# Nanobody substitutions against an acyl carrier protein

The target was an acyl carrier protein from Cytophagales, possibly a single domain of it. Its largely helical site combined hydrophobic side chains with charged ones, many of them acidic.

Target sequence: MNVISTYKRIITVFQQYGIKTTGIKKFATFYNDLKMDPVFVMGLIFELELVAKRELVDDQIAMVDSPAQLVTLLINARSENNMLL

Starting nanobody (VHH): EVQLVESGGGLVQPGGSLRLSCAASGFTISDYFVGWFRQAPGQEREFVALIGSSDGRTDYSDSARGRFTISRDNAKNTVYLQMNSLKPEDTGVYFCAARSDPGIAGGGTRVYWGQGTQVTVSS

All structures and binding outcomes here were computed, and none came from an assay. Each round altered the template, meaning the best design so far. Residues are numbered sequentially along each chain, without an antibody scheme.

## Round 1: Leu50→Lys and Pro102→Met

Between the template and this CDR2 and CDR3 variant, the better predicted binder was the template. Neither could be placed reliably on the target, so contacts could not explain the difference.

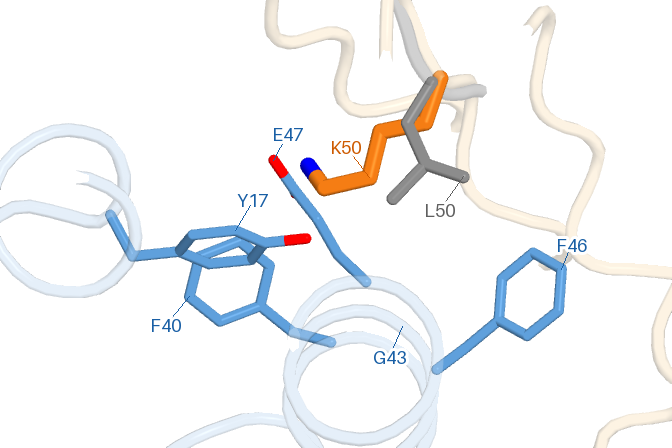
Leu50→Lys, with the old side chain gray, the new one orange, and target residues including Phe40, Phe46 and Glu47 blue. Throughout, dashed lines are the polar contacts of just the one model drawn; only those that persist from model to model count as bonds in the text.

## Round 2: Phe33→Leu and Gly52→Leu

Per the model, these substitutions probably lowered affinity. They removed an aromatic ring from CDR1 and added bulk to CDR2, but the binding geometry remained uncertain, and neither could be blamed alone.

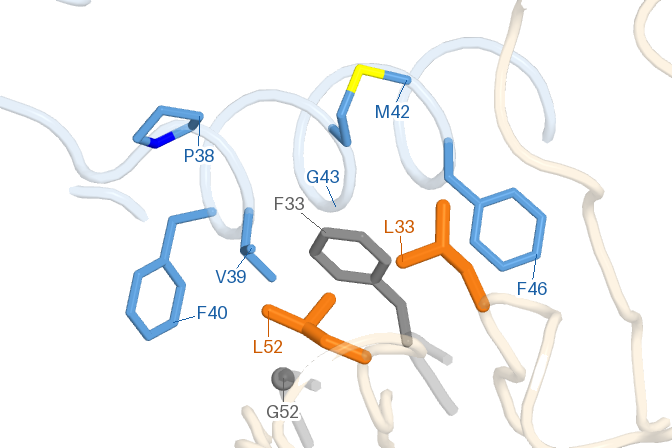
Phe33→Leu and Gly52→Leu near target Pro38, Val39 and Met42.

## Round 3: Phe33→Asp

Phe33→Asp left the predicted hold on the target looser than the template's. The result suggested that this position preferred a hydrophobic ring to a small charged group, though no dependable complex showed why.

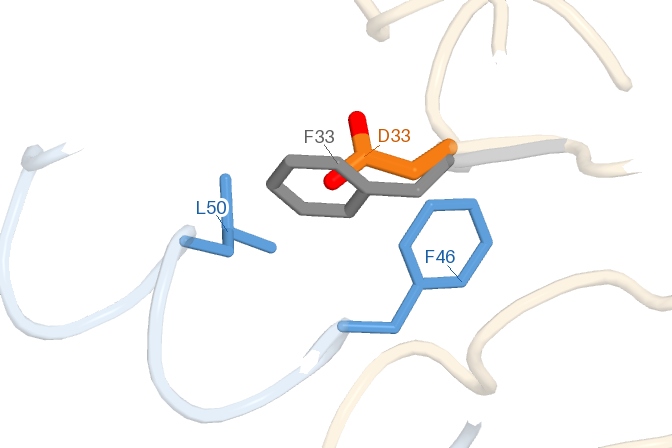
Phe33→Asp with target Phe46 and Leu50, the old binder overlaid on the new pose.

## Round 4: Phe33→Ser and Arg57→Ser

Judged against the template, this pair conferred diminished predicted binding. Small hydroxyl-bearing side chains replaced large ones in CDR1 and CDR2. Losing the ring may again have mattered, but the interface stayed unresolved.

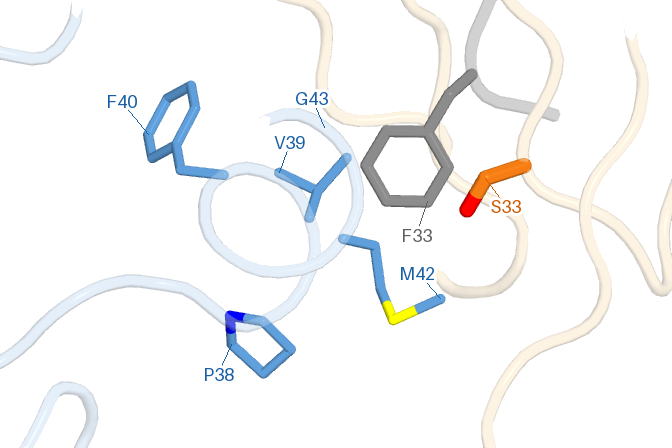
Phe33→Ser near target Pro38, Val39 and Met42.

## Round 5: Leu50→His and Arg57→Ala

Against the template, these CDR2 substitutions likely lost on modelled binding. One introduced a polar ring and the other removed a positive charge. No trustworthy placement emerged to explain the loss, and the starting design remained the template.

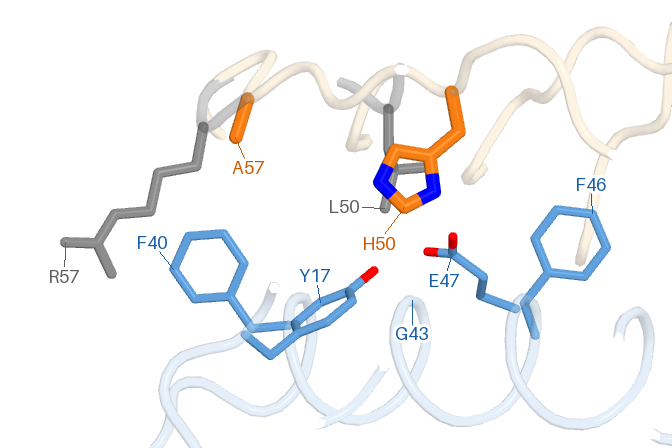
Leu50→His and Arg57→Ala with target Tyr17, Phe40 and Phe46.

## Round 6: Arg57→Asn

One would expect the Arg57→Asn variant to bind far more tightly than the template, which it replaced. The nanobody now adopted a well-defined pose, with Asn57 hydrogen-bonding to target Asp37 and resting against both that residue and Val39.

Arginine might seem the natural partner for an aspartate, but a short amide plausibly fitted this spot better. The serine and alanine tried earlier lacked that amide, although accompanying substitutions clouded both comparisons.

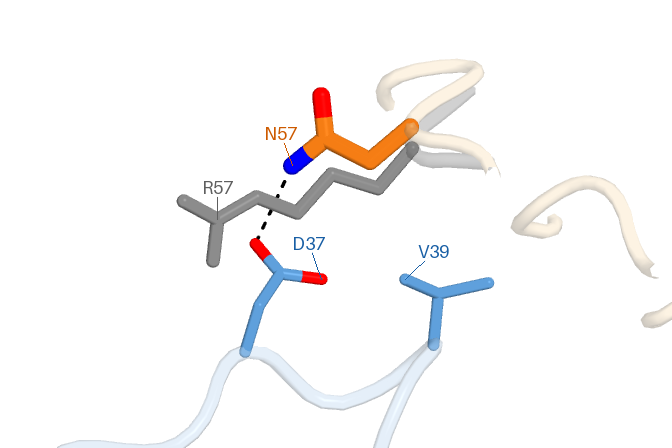
Arg57→Asn with target Asp37 and Val39, the old binder overlaid on the new pose.

## Round 7: Gly106→Ser

Of the template and the Gly106→Ser variant, neither was clearly the better predicted binder. The CDR3 glycine had no persistent target contact, and serine only grazed target Asp58. The template kept glycine.

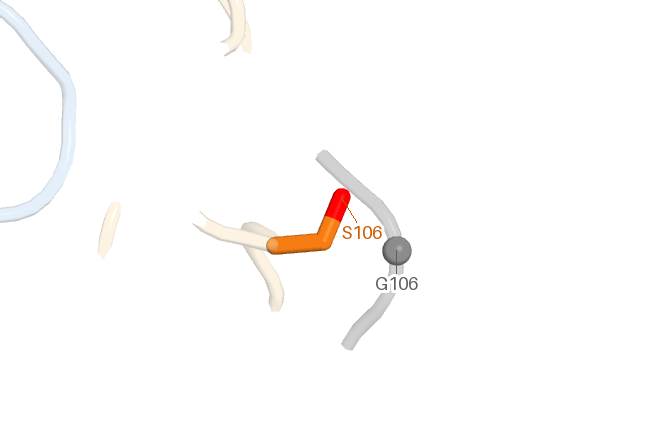
Gly106→Ser, the old binder overlaid on the new pose, with no target residue near enough to draw.

## Round 8: Thr58→Asp and Ser100→Asn

The model indicated that this pair probably lowered affinity sharply. Binder Thr58 in CDR2 had brushed target Val39 and Phe40, and Ser100 in CDR3 had brushed target Asp58. The variant lost its defined pose. Extra negative charge near an acidic target may have hurt, but such light contacts explained little.

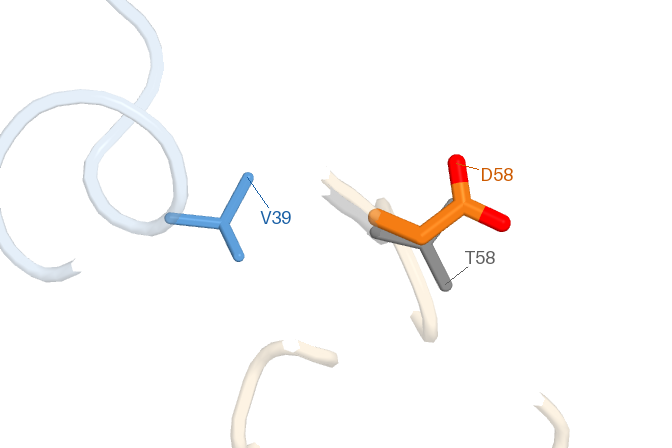
Thr58→Asp beside target Val39.

## Round 9: Leu50→Trp

Leu50→Trp left the computed hold on the target far looser. Binder Leu50 had nestled against target Val39, Met42 and Phe46, whereas the variant could not be placed reliably. Tryptophan is also hydrophobic, so its size and shape were the likelier problem.

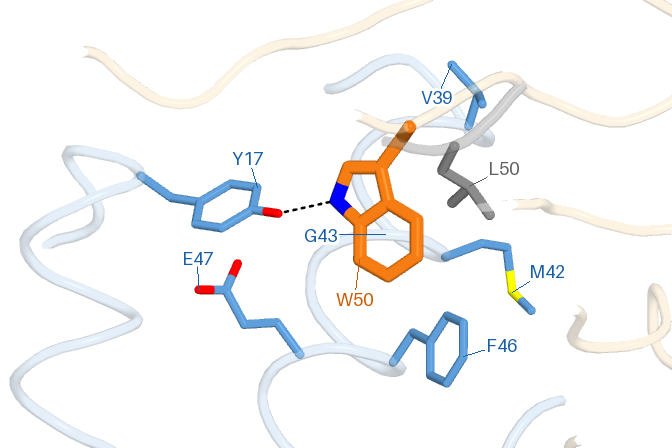
Leu50→Trp among target Val39, Met42 and Phe46.

## Round 10: Arg99→Tyr and Arg110→Lys

Judged against the template, these CDR3 substitutions conferred essentially no change in predicted binding and were not kept. Tyr99 preserved arginine's packing against target Met42 and Phe46 but lost its salt bridge to Glu49. Lys110 gave up faint contacts with target Glu55 and Asp58.

The pose also shifted. In the binder's framework, Glu44 lost salt bridges to target Arg9 and Lys53, and Phe37 left target Leu50. Binder Glu46 met that leucine instead, while binder Phe47 reached target Gly43 and Phe46, perhaps offsetting the losses.

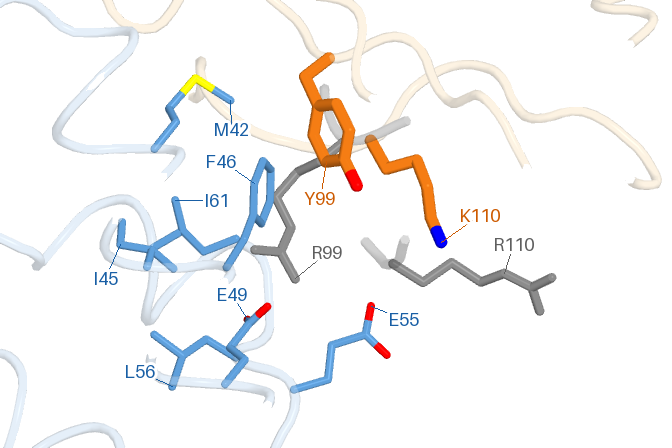
Arg99→Tyr and Arg110→Lys with target Met42, Phe46, Glu49 and Glu55.

## Round 11: Phe33→Ile and Asp59→Trp

Against the template, this pair likely lost heavily on predicted binding. Binder Phe33 had covered target Pro38, Val39 and Met42, while Asp59 in CDR2 had hydrogen-bonded to target Tyr17 and lain against Tyr17 and Phe40. No reliable pose survived. Either removing the phenyl ring or replacing a small hydrogen-bond acceptor with a bulky indole could have been responsible.

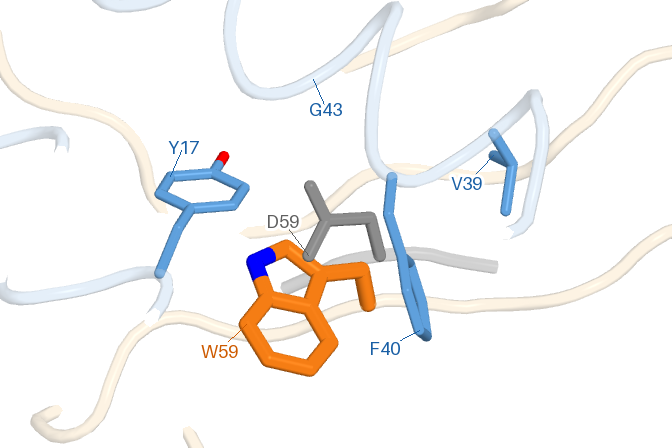
Asp59→Trp near target Tyr17, Val39 and Phe40.

## Round 12: Phe33→Tyr

One would expect the Phe33→Tyr variant to bind about as tightly as the template, which stayed unchanged. Tyrosine still met target Val39 and Met42, although the Pro38 contact disappeared, as did a backbone hydrogen bond between binder Thr109 and target Asp58. Retaining an aromatic ring apparently sufficed.

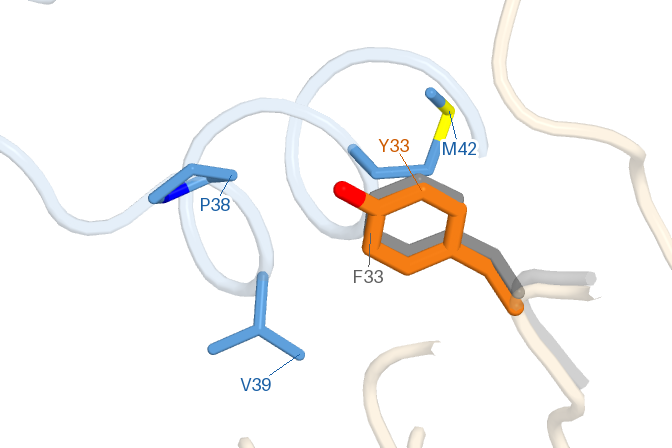
Phe33→Tyr beside target Pro38, Val39 and Met42.

## Round 13: Ser53→Pro and Ser100→Ala

Of the two designs, the better predicted binder was the variant, which became the template. Position 53 in CDR2 had no lasting target contact before or after, and Ala100 dropped serine's marginal contact with target Asp58. Contacts therefore did not explain the gain. Proline may have stiffened its loop, but neither substitution was tested alone.

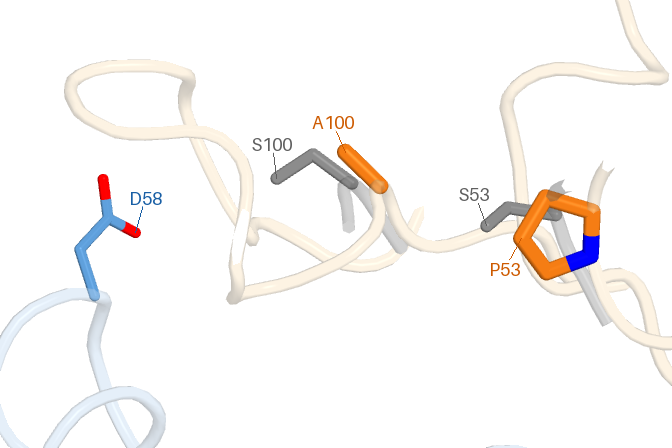
Ser53→Pro and Ser100→Ala with target Asp58.

## Round 14: Phe33→Met and Leu50→Gln

Per the model, these substitutions probably reduced affinity greatly. Both original side chains had pressed against target Val39 and Met42, and the variant had no dependable placement. A flexible methionine and a polar glutamine presumably covered this hydrophobic patch less well.

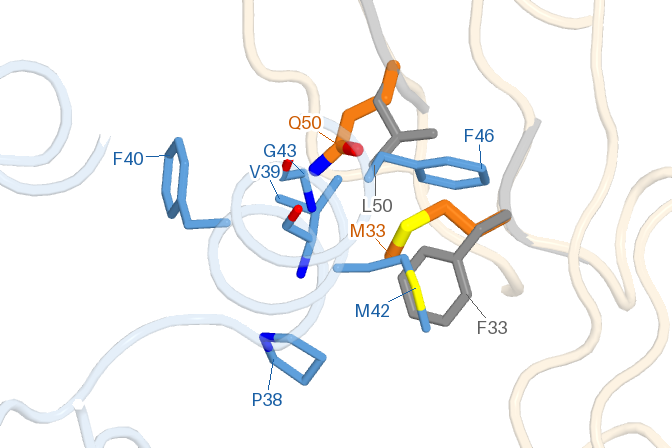
Phe33→Met and Leu50→Gln with target Val39, Met42 and Phe46, the variant overlaid on the template's pose.

## Round 15: Arg99→His and Gly106→Asn

This pair left the modelled hold much looser. His99 still met target Met42 and Phe46, but lacked arginine's contact with Ile61 and its salt bridges to Glu49 and Glu55. Asn106 merely skimmed target Asp58.

Binder Ala97 gained packing with target Phe46, and binder Arg110 gained packing and a salt bridge with target Asp58, evidently without compensating. Histidine's short reach was a plausible cause, though Asn106 could have contributed.

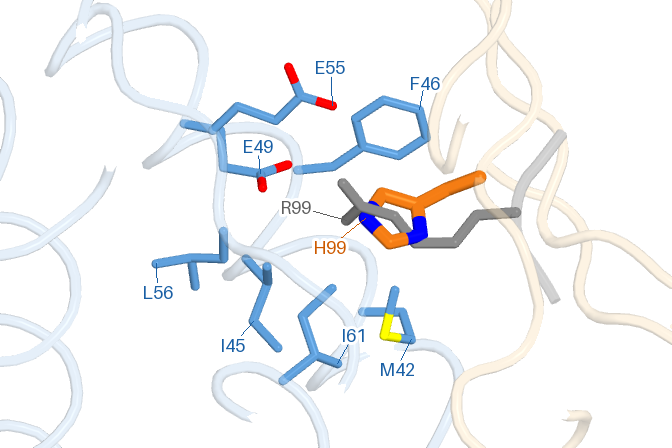
Arg99→His among target Phe46, Glu49, Glu55 and Ile61.

## Round 16: Arg99→Gly and Arg110→Lys

Relative to the template, these substitutions conferred greatly diminished predicted binding, and the pose became uncertain. Glycine had no side chain to replace Arg99's packing or salt bridges. Binder Arg110 had only grazed target Glu55, and lysine had been tolerated there in round 10, so suspicion fell mainly on Gly99.

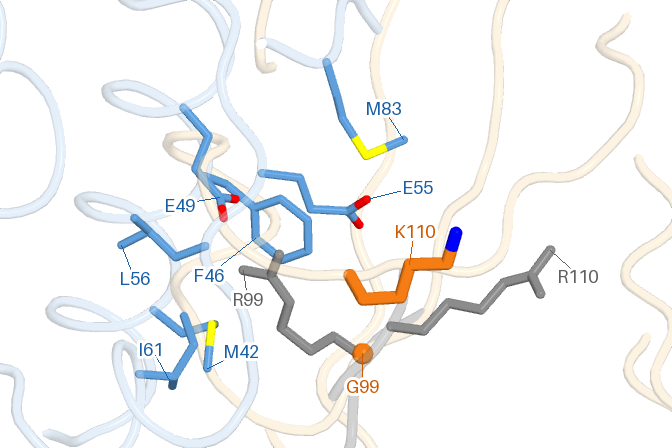
Arg99→Gly and Arg110→Lys with target Phe46, Glu49 and Glu55, the variant overlaid on the template's pose.

## Round 17: Gly106→Ser and Val111→Ala

Against the template, this CDR3 pair likely won on predicted binding, and both were carried forward. Ala111 kept valine's contact with target Phe46 and backbone hydrogen bond to Glu55, while shedding its packing against Glu55. Target Asp58 gained hydrogen bonds involving backbone atoms with binder Ser106, Gly108 and Thr109, plus packing from Ala105.

Gly106→Ser alone had tied on an earlier template. The smaller Ala111 may have let the loop settle closer, but the credit belonged to the pair.

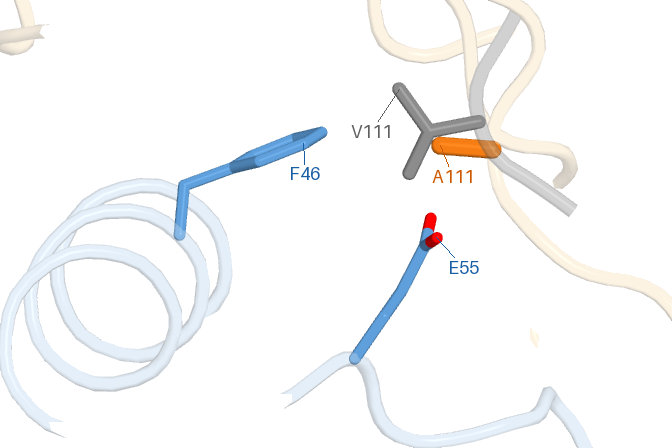
Val111→Ala beside target Phe46 and Glu55.

## Round 18: Thr109→Tyr

One would expect this CDR3 variant to bind about as tightly as the template, and it was not adopted. Tyr109 lost threonine's side-chain hydrogen bond to target Asp58 but retained the backbone ones, while binder Asp59 gained contact with target Val39. The main chain seemed to matter most here.

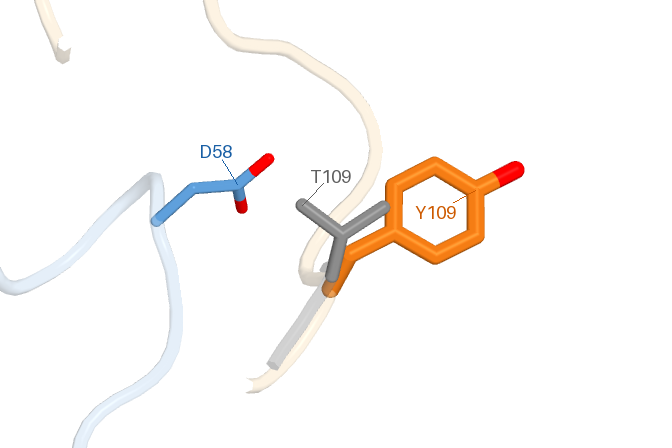
Thr109→Tyr beside target Asp58.

## Round 19: Leu50→Trp

Between the template and the Leu50→Trp variant, the template was by far the better predicted binder. As in round 9, leucine's fit against target Val39, Met42 and Phe46 gave way to an uncertain pose, again suggesting too little room for an indole.

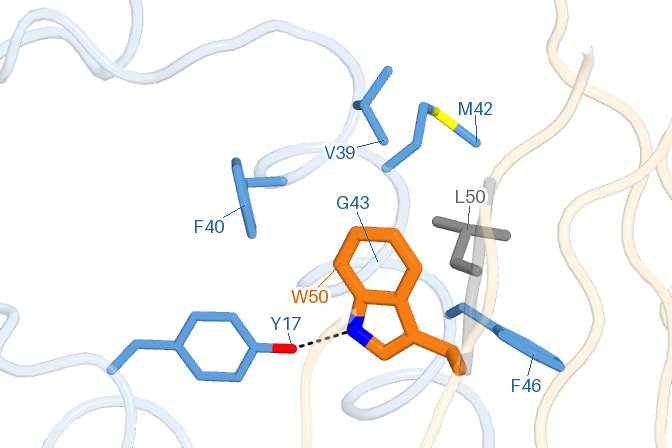
Leu50→Trp with target Val39, Met42, Gly43 and Phe46.

## What the predictions favored

The best design came from round 17 and ranked far above the start in predicted binding. It carried Ser53→Pro, Arg57→Asn, Ser100→Ala, Gly106→Ser and Val111→Ala.

Its sequence: EVQLVESGGGLVQPGGSLRLSCAASGFTISDYFVGWFRQAPGQEREFVALIGPSDGNTDYSDSARGRFTISRDNAKNTVYLQMNSLKPEDTGVYFCAARADPGIASGGTRAYWGQGTQVTVSS

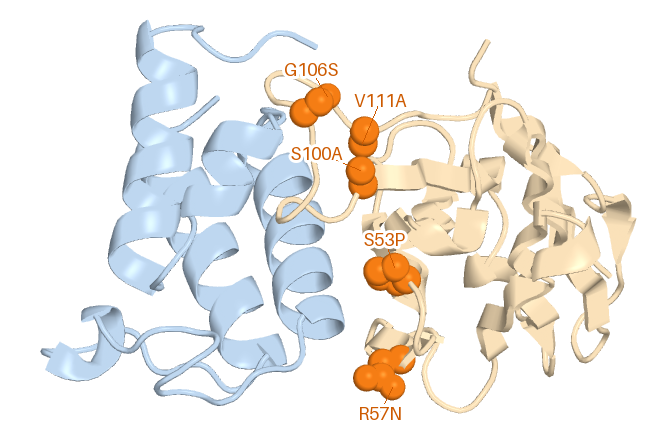
The whole final complex, with the target pale blue, the binder pale orange, and side chains differing from the start as orange spheres.

The predictions favored well-fitted hydrophobic cover for target Val39, Met42 and Phe46: phenylalanine or tyrosine at binder position 33, and leucine at 50. Position 99 suited a large side chain able to pack there too. Arginine added salt bridges, although the tyrosine variant tied without them in a shifted pose.

Around that core, compact polar residues did well. Binder Asn57, facing target Asp37, gave the clearest single gain, and binder Asp59 paired with target Tyr17. CDR3 engaged target Glu55 and Asp58 largely through backbone hydrogen bonds. Binder Ser106 with Ala111, and Pro53 with Ala100, were favored as pairs. Framework Phe37 and Glu44 supplied packing and salt bridges, respectively, but were never varied.

The clearest things to avoid, by these predictions, were tryptophan at binder position 50 and aspartate at 33. Other nonaromatic residues at 33, polar residues at 50, tryptophan at 59, histidine or glycine at 99, and Thr58→Asp with Ser100→Asn also fared poorly, though each was seen only in a double substitution.